# Designing a minibinder against a MobC relaxosome protein

The target was a MobC family plasmid mobilization relaxosome protein from Brachybacterium, possibly a single domain of it. Its binding site ran along mostly helical surface and included a loop.

Target sequence: MVKLTDAEFAFLEALSEAQGVSKQAVLMRAVLTGGTDAAARYEQLLEALSRARFQLATVANNVNQLAFQANSFARGSNEPVSEDDVRAVMREVRSMIDRVDAIAGRIGGEDDR

The starting binder had 93 residues, with two helices facing the target.

Starting sequence: DDDDDDDDDDPDAIRKLLKKIAKFMKEAAKLLLKRLIKLFKKVQKARKKGGGDDAVEAILKKIKKLISQVKKIRKMVREIKKEFTELLEEAAE

In silico complex, binder last:
């Protein structure tokens, strides 16, 4: 493919400002056919991904809280290893969610101030 | 003249990032589901030992609800991956 000329870059920048989205989002729309339907589907995909990420983080937090409650009631099975295992899983899930958040931020085009 | 494999404007880089996101979310949901099932079994075992009160039943109900939510999230991630694949295949034509 070809490199962007100065005129193409200026046009991309103007579209980014007019649409209120990142240059990456504008470029992805252009690459994916340039059609309004393709751009709408791309934005819907990002929104669905953000929604799924939020729900997953919420479940992870609820599982962590629930594990503490369950271990308090399960006196006959007071295994610290089980509680630590749940915490390790929650940490790993949180790490995966943070990675998704960082990648989604770059695709969305907002800088990380 | 520019049929080089430059990564600066490469739409394949965006495709790779989105695939990686879907993979991470799928793995996270799988881990959560596995741990929720283990937690459910542990609480059931404690209930059988004579701890069956309203608080234990509330915990079991909450675990079942979270399992259902994780299954819904797994379905959402699967559908997102399918739509993403279709979008990229349409762009490749």
């Amino acid at each position: 493919m070809v490199k962007l000329t100065d005129a193409e870059f200026a046009f991309l920048e103007a579209l980014s400002e007019a649409q209120g989205v990142s240059k990456q989002a504008v470029l992805m729309r252009a690459v994916l056919t340039g059609g309004t339907d393709a751009a709408a589907r791309y934005e819907q995909l990002l929104e669905a991904l953000s929604r799924a990420r939020f729900q997953l983080a919420t479940v992870a937090n609820n599982v962590n809280q629930l594990a503490f409650q369950a271990n308090s009631f399960a006196r006959g099975s007071n295994e610290p290893v089980s509680e630590d295992d749940v915490r390790a899983v929650m940490r790993e899930v949180r790490s995966m969610i943070d990675r998704v958040d960082a990648i989604a931020g770059r695709i969305g085009g907002e800088d990380d101030r | 003249d520019d049929d080089d494999d430059d990564d600066d404007d490469d739409p394949d880089a965006i495709r790779k990032l989105l695939k990686k996101i879907a993979k991470f979310m799928k793995e996270a949901a799988k881990l959560l589901l596995k741990r929720l099932i283990k937690l459910f079994k542990k609480v059931q075992k404690a209930r059988k030992k004579g701890g069956g009160d309203d608080a234990v039943e509330a915990i079991l109900k909450k675990i079942k609800k979270l399992i259902s939510q994780v299954k819904k999230i797994r379905k959402m991630v699967r559908e997102i991956k399918k739509e993403f694949t279709e979008l990229l295949e349409e762009a490749a034509e």

All structures and binding effects here were model predictions, not experimental findings. Each trial mutated the best binder so far, called the reference, and was compared with it.

## 1. I73Y

Against the target, I73Y made for a worse predicted binder. On binder helix 2, I73 had rested against target Q55 and L56, but the variant could not be placed reliably. Tyrosine's long, rigid ring may have been too large for this spot. The starting design remained the reference.

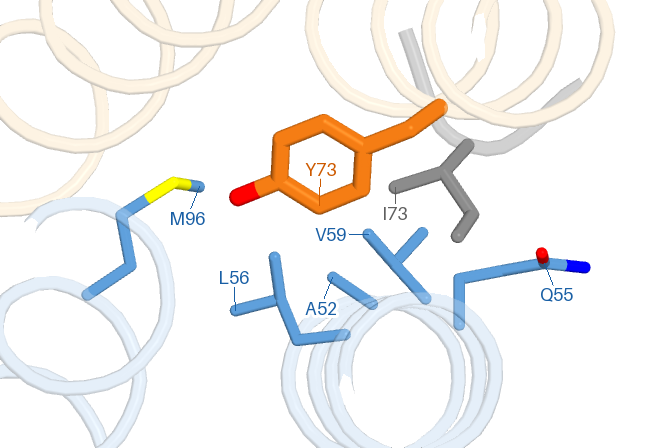
I73Y near target Q55, L56 and V59, with the old side chain gray, the new one orange and target residues blue. In every panel, a dashed line is a polar contact in that particular model; the text goes by what most predictions agree on, which may be fewer bonds.

## 2. D9L, M25A, L36F and L66V

In the variant with D9L, M25A, L36F and L66V, the predicted interaction was greatly weakened, and no dependable pose emerged. Binder D9, in a loop, had lacked a steady partner. Binder M25 had met target L49, A52, R53 and V100; binder L36, target V63; and binder L66, target V59 and N62. Shortening two interface side chains while enlarging another plausibly spoiled the fit, though none could be singled out. The set was dropped.

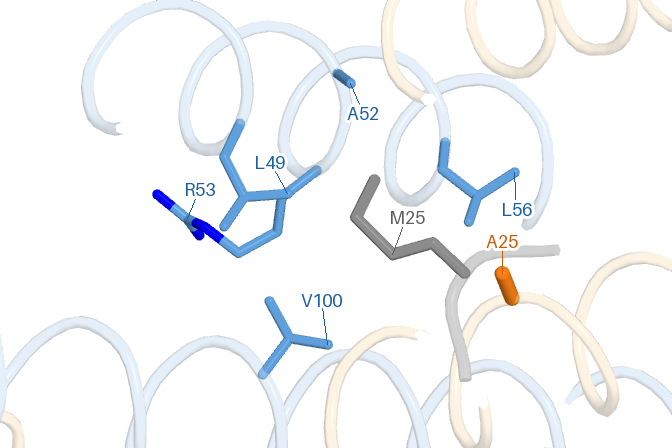
M25A, laid onto the earlier design's pose, near target L49, A52, R53 and V100.

## 3. L18M

The model gave L18M essentially unaltered binding. On binder helix 1, leucine had lain against target I107, which methionine only grazed. Either hydrophobic side chain apparently sufficed, and the reference kept L18.

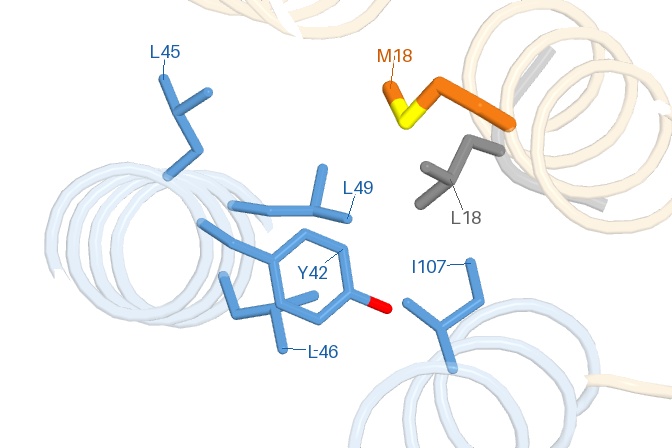
L18M near target L49 and I107.

## 4. A46I

The A46I variant's predicted binding was judged equivalent to the reference's. Alanine on binder helix 1 had just brushed target A74, whereas isoleucine pressed against both F73 and A74. The added hydrophobic contact brought no clear benefit, so A46 stayed.

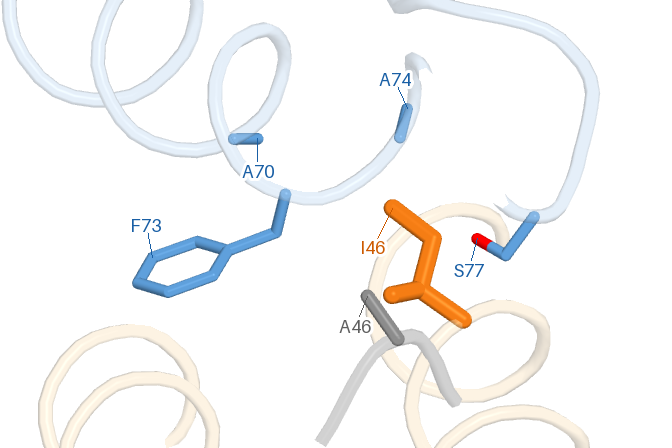
A46I near target F73 and A74.

## 5. R35L

R35L made for a much better predicted binder. Arginine on binder helix 1 had leaned on target V89, while leucine engaged both V86 and V89. Leucine probably suited these valines because it covered nonpolar surface without burying a charge.

Elsewhere, binder F24, K38 and K42 gained contact with target M96, V81 and E79, respectively, while binder L32 and L66 lost target V59. This variant became the reference.

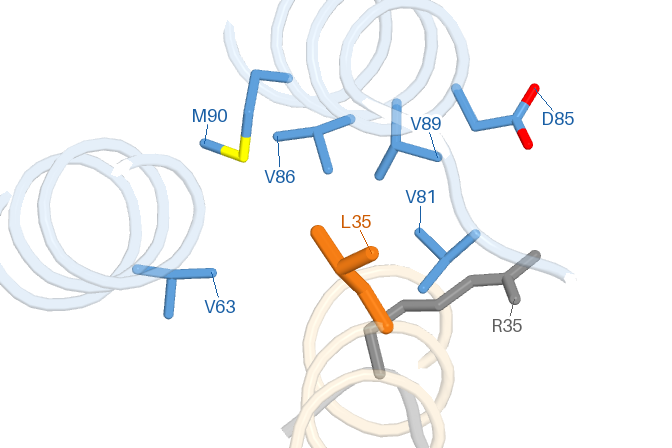
R35L near target V86, V89 and M90.

## 6. I63W

With I63W, the modelled interaction was severely weakened. Isoleucine on binder helix 2 had touched target L66, and tryptophan reached A70 as well. However, binder I59, L66 and I73 lost target A70, V63 and V59, respectively. The bulky ring may have wedged the helix away from the target. It was not kept.

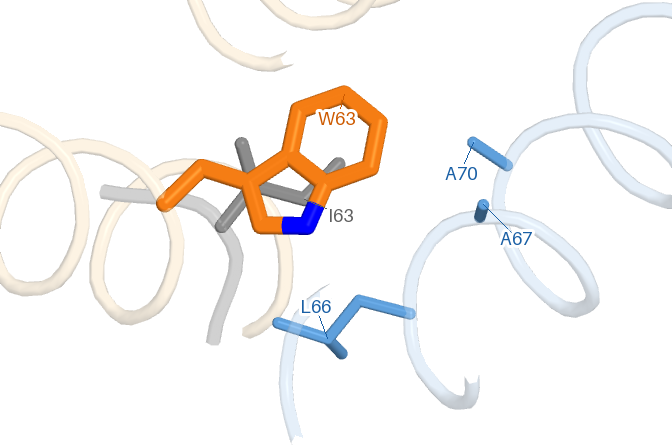
I63W near target L66, A67 and A70.

## 7. E27G

The prediction for E27G was little change in binding. Glutamate on binder helix 1 had lain against target M96, which glycine hardly reached. Binder I59 gained target F73, and binder K42 lost target V81. The glutamate side chain seemed dispensable, but the reference stood.

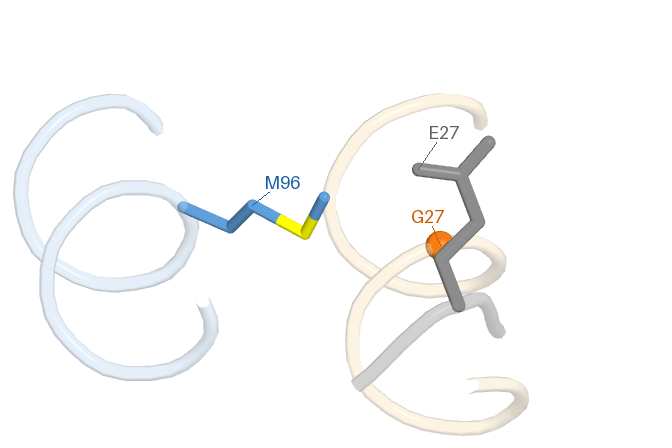
E27G near target M96.

## 8. D2W, I14M, L36D and R47W

With D2W, I14M, L36D and R47W together, predicted binding was judged far worse, and the pose became uncertain. Binder D2 had no steady partner, and binder I14 and R47 had only skimmed target Y42 and F73, respectively. L36D put a charge where leucine had met target V63, making it a likely but unproven cause. All were discarded.

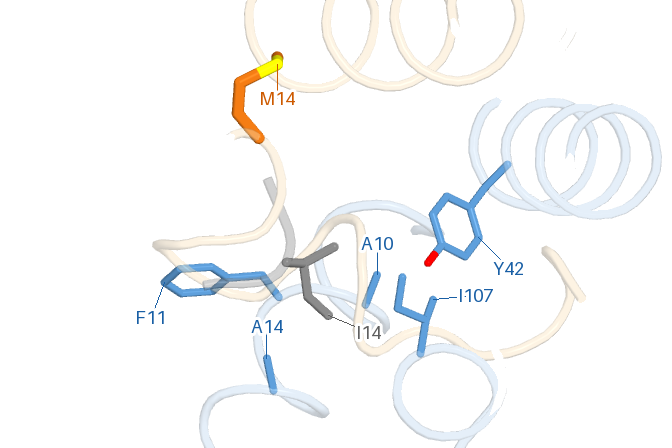
I14M, laid onto the earlier design's pose, near target F11, Y42 and I107.

## 9. L36K

L36K made for a far worse predicted binder. Leucine on binder helix 1 had sat against target V63, and with lysine the model found no trustworthy pose. Burying a charge beside valine was probably costly. The earlier variants containing L36D and L36F had also lost their poses, suggesting that both nonpolar character and shape mattered. L36 stayed.

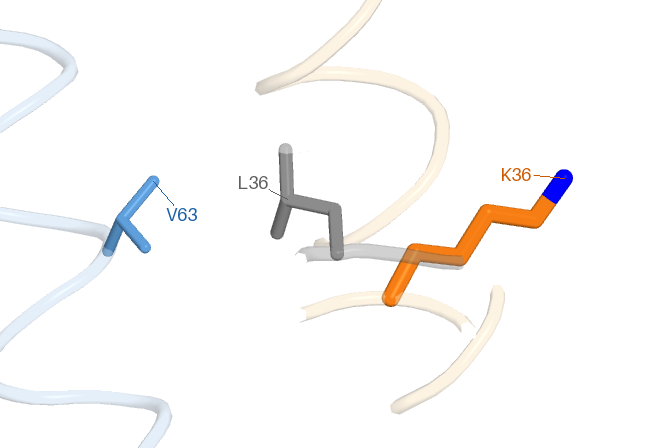
L36K, laid onto the earlier design's pose, near target V63.

## 10. I80L

In the I80L variant, the computed interaction was preserved. Both isomers contacted target A48 and L49 from binder helix 2, so this patch seemed to tolerate a shift in branching. The reference retained I80.

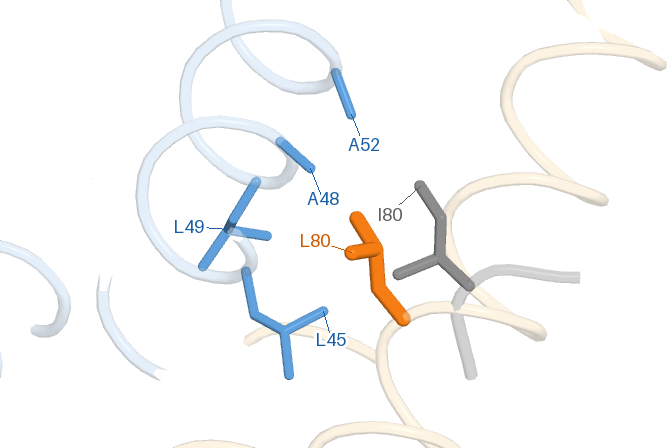
I80L near target L45, A48 and L49.

## 11. G52D

For G52D, the model returned about the same binding. Neither residue in this binder loop held a steady target contact, which probably explained why a charge was tolerated. Binder I59 lost target A70 without evident cost. The mutation was not adopted.

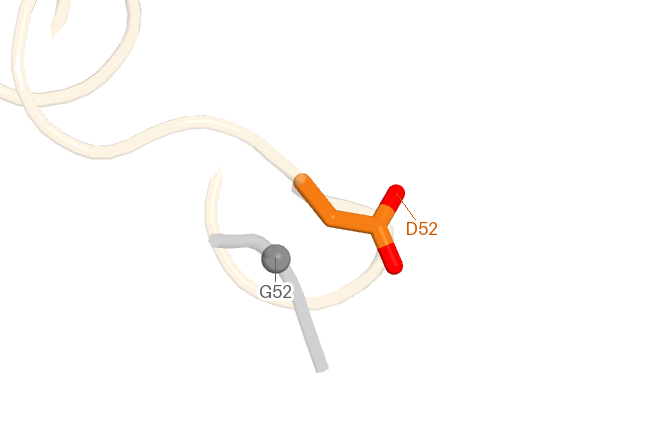
G52D, with no target residue close enough to be drawn.

## 12. D4L, L18M, A28L and L35D

The variant with D4L, L18M, A28L and L35D was judged far worse in predicted binding, and its placement was unreliable. Binder D4 had no steady partner, and L18M, beside target I107, had been tolerated alone in trial 3. A28L may have crowded target M96, while L35D replaced the leucine against target V86 and V89 with a charge. Either could have contributed, and the set was dropped.

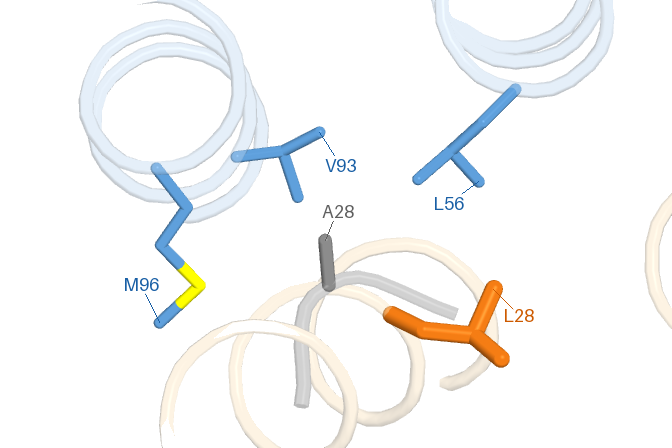
A28L, laid onto the earlier design's pose, near target L56, V93 and M96.

## 13. I14L, L17D, L35K and K42E

Together, I14L, L17D, L35K and K42E made for a worse predicted binder. Binder D17 kept target I103, lost I107 and formed a salt bridge with R106. Binder K35 paired with target D85 and touched V86 and M90, but not V89. Binder L14 met target Q24, M28 and I107 instead of Y42, and position 42 exchanged target E79 for P80 while keeping V81.

Binder K38, L39 and V43 also lost target V81, A67 and A70, respectively. The new salt bridges apparently did not repay the lost nonpolar packing, and the reference stood.

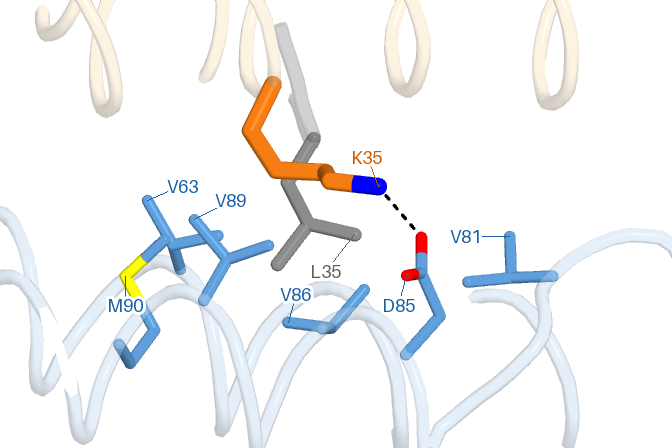
L35K near target D85, V86, V89 and M90.

## 14. I21V

With I21V, the predicted interaction was largely preserved. Though smaller, valine still reached target L49, V100 and I103 from binder helix 1, which likely explained the tolerance. Binder L35 lost target V86, and binder K42 and K45 lost target E79, without clear effect. I21 was retained.

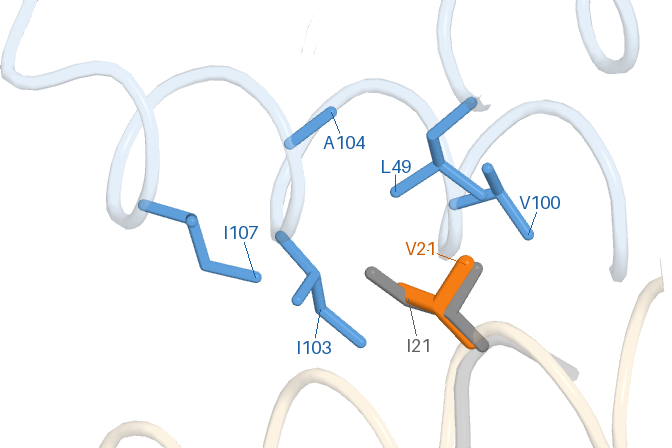
I21V near target L49, V100 and I103.

## 15. I14L

The model indicated no real change in binding for I14L. Isoleucine on binder helix 1 had only skimmed target Y42, whereas leucine settled against Y42 and I107. This suggested that the loss in trial 13 depended on the other mutations. The reference was unchanged.

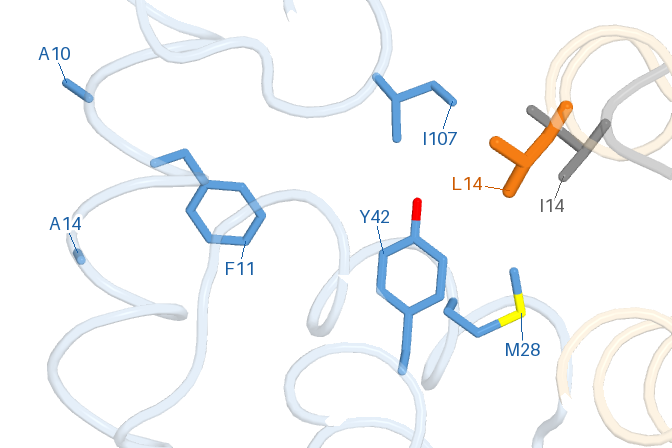
I14L near target Y42 and I107.

## 16. A13G, L31M, V56L and V70I

Predicted binding with A13G, L31M, V56L and V70I was judged equivalent. Binder position 13 had no steady partner either way. Binder M31 kept target E92 but traded V93 and M96 for V89. Binder L56 kept target F73, and binder I70 met target V59 more fully.

Target F73 also gained binder A55 and I59 while losing V43 and A46. These mostly conservative swaps seemed merely to redistribute the packing, and none was carried forward.

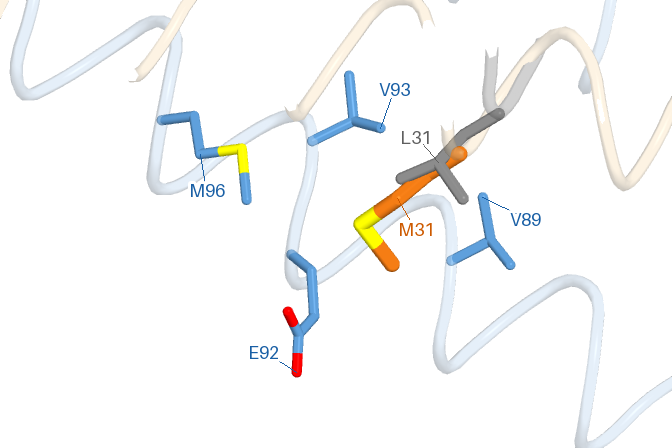
L31M near target V89, E92, V93 and M96.

## 17. D7R, F24L, K41Y and E83M

D7R, F24L, K41Y and E83M made for a better predicted binder. Binder loop position 7 remained without a steady partner, and binder L24 kept target M96, R99 and V100 but released I103. Binder Y41 reached target P80, where lysine had held no steady contact. Binder M83 kept target L45 and added Q44.

Binder A28, L35 and K38 gained target L56, M90 and P80, respectively, while some contacts of binder K42 and I59 lapsed. A ring against proline and an uncharged chain against leucine were plausible gains, but no mutation was isolated. All four entered the new reference.

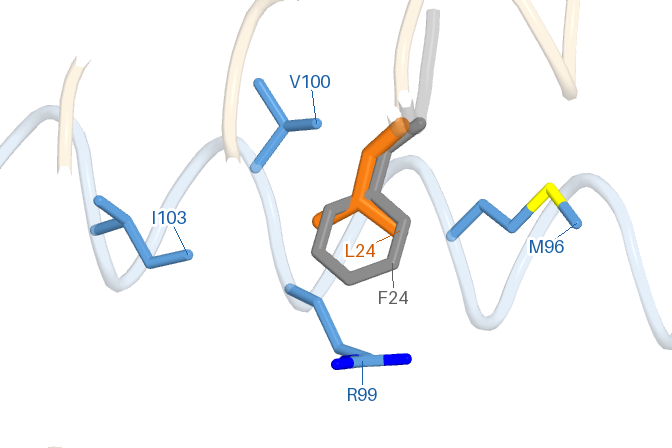
F24L near target M96, R99, V100 and I103.

## 18. L35Q, R47F, I80M and L87E

With L35Q, R47F, I80M and L87E, the predicted interaction was sharply weakened. Binder Q35 still touched target V86, V89 and M90, but brought a polar amide to them. Binder F47 lay more firmly on target F73, and binder M80 kept target L45 and L49 but lost A48. Binder E87 left target Y42 for L32 and T33, hydrogen bonding to the T33 backbone.

Among other shifts, binder A28 and L32 lost target L56 and V63, respectively. Replacing two leucines with polar residues was a plausible cause, though the blame could not be divided. The set was rejected.

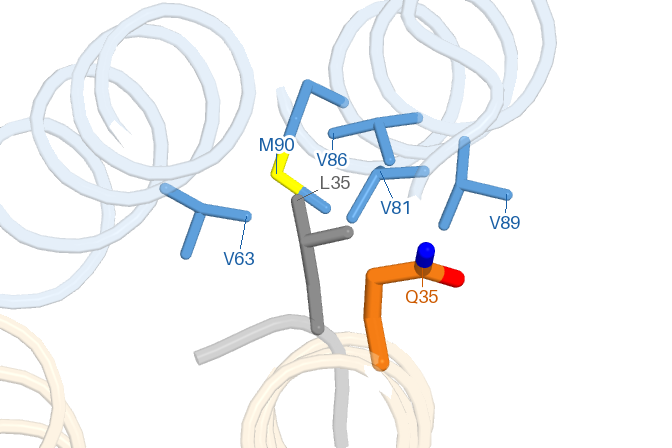
L35Q near target V86, V89 and M90.

## 19. P11Y, L24F, K42R and K45L

The model predicted impaired binding for P11Y, L24F, K42R and K45L. Binder Y11 found a new partner in target L27, and binder F24 regained target I103. Binder K42 had hydrogen bonded to target N71 and the backbone of S77 and V81. Arginine instead engaged target E79 through a salt bridge and a backbone hydrogen bond. Binder L45 gave up lysine's salt bridge to target E79 and only brushed S77.

Disturbing this polar network may have outweighed the new contacts, although the reversal at binder position 24 could also have mattered. The reference stood.

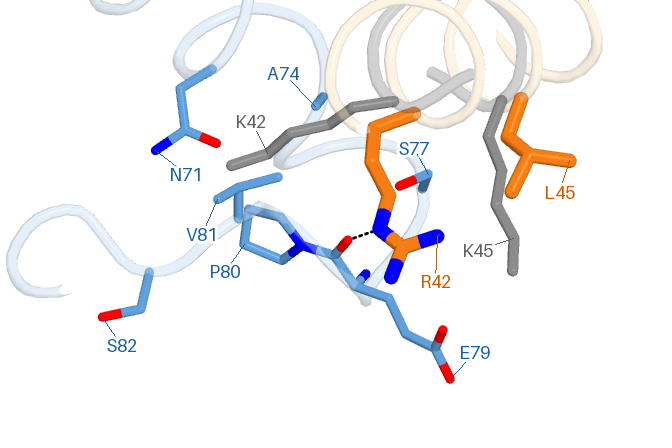
K42R and K45L near target N71, S77, E79 and V81.

## The overall best design

The best design came from trial 17 and carried D7R, F24L, R35L, K41Y and E83M. Its modelled interface was confident, and its predicted binding was far better than the start's.

Final sequence: DDDDDDRDDDPDAIRKLLKKIAKLMKEAAKLLLKLLIKLFYKVQKARKKGGGDDAVEAILKKIKKLISQVKKIRKMVREIKKMFTELLEEAAE

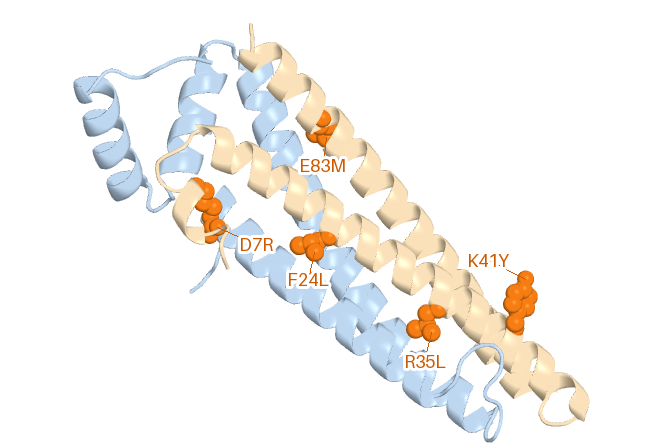
The final complex, with the target pale blue, the binder pale orange and side chains that differ from the start as orange spheres.

## What the predictions favored

The predictions favored aliphatic side chains along the target's nonpolar helical surface. The clearest cases were binder L35, against target V86, V89 and M90, and binder L36, against target V63. On helix 2, isoleucine was preferred to a large aromatic at binder 63, facing target L66, and at binder 73, facing target Q55, L56 and V59. Binder L17, I21, L24, M25, L32 and I80 extended the hydrophobic face, and similar side chains were tolerated at 14, 18, 21 and 80.

Near the target loop, the favored design used binder K42 for hydrogen bonds and K45 for a salt bridge to target E79. It also set binder Y41 against target P80 and binder M83 against target L45. These choices were tested only in groups.

The predictions argued against charged or polar residues at binder 35 and 36, bulky rings at 63 and 73, and trading nonpolar packing for salt bridges. Extra contact alone did not reliably improve predicted binding.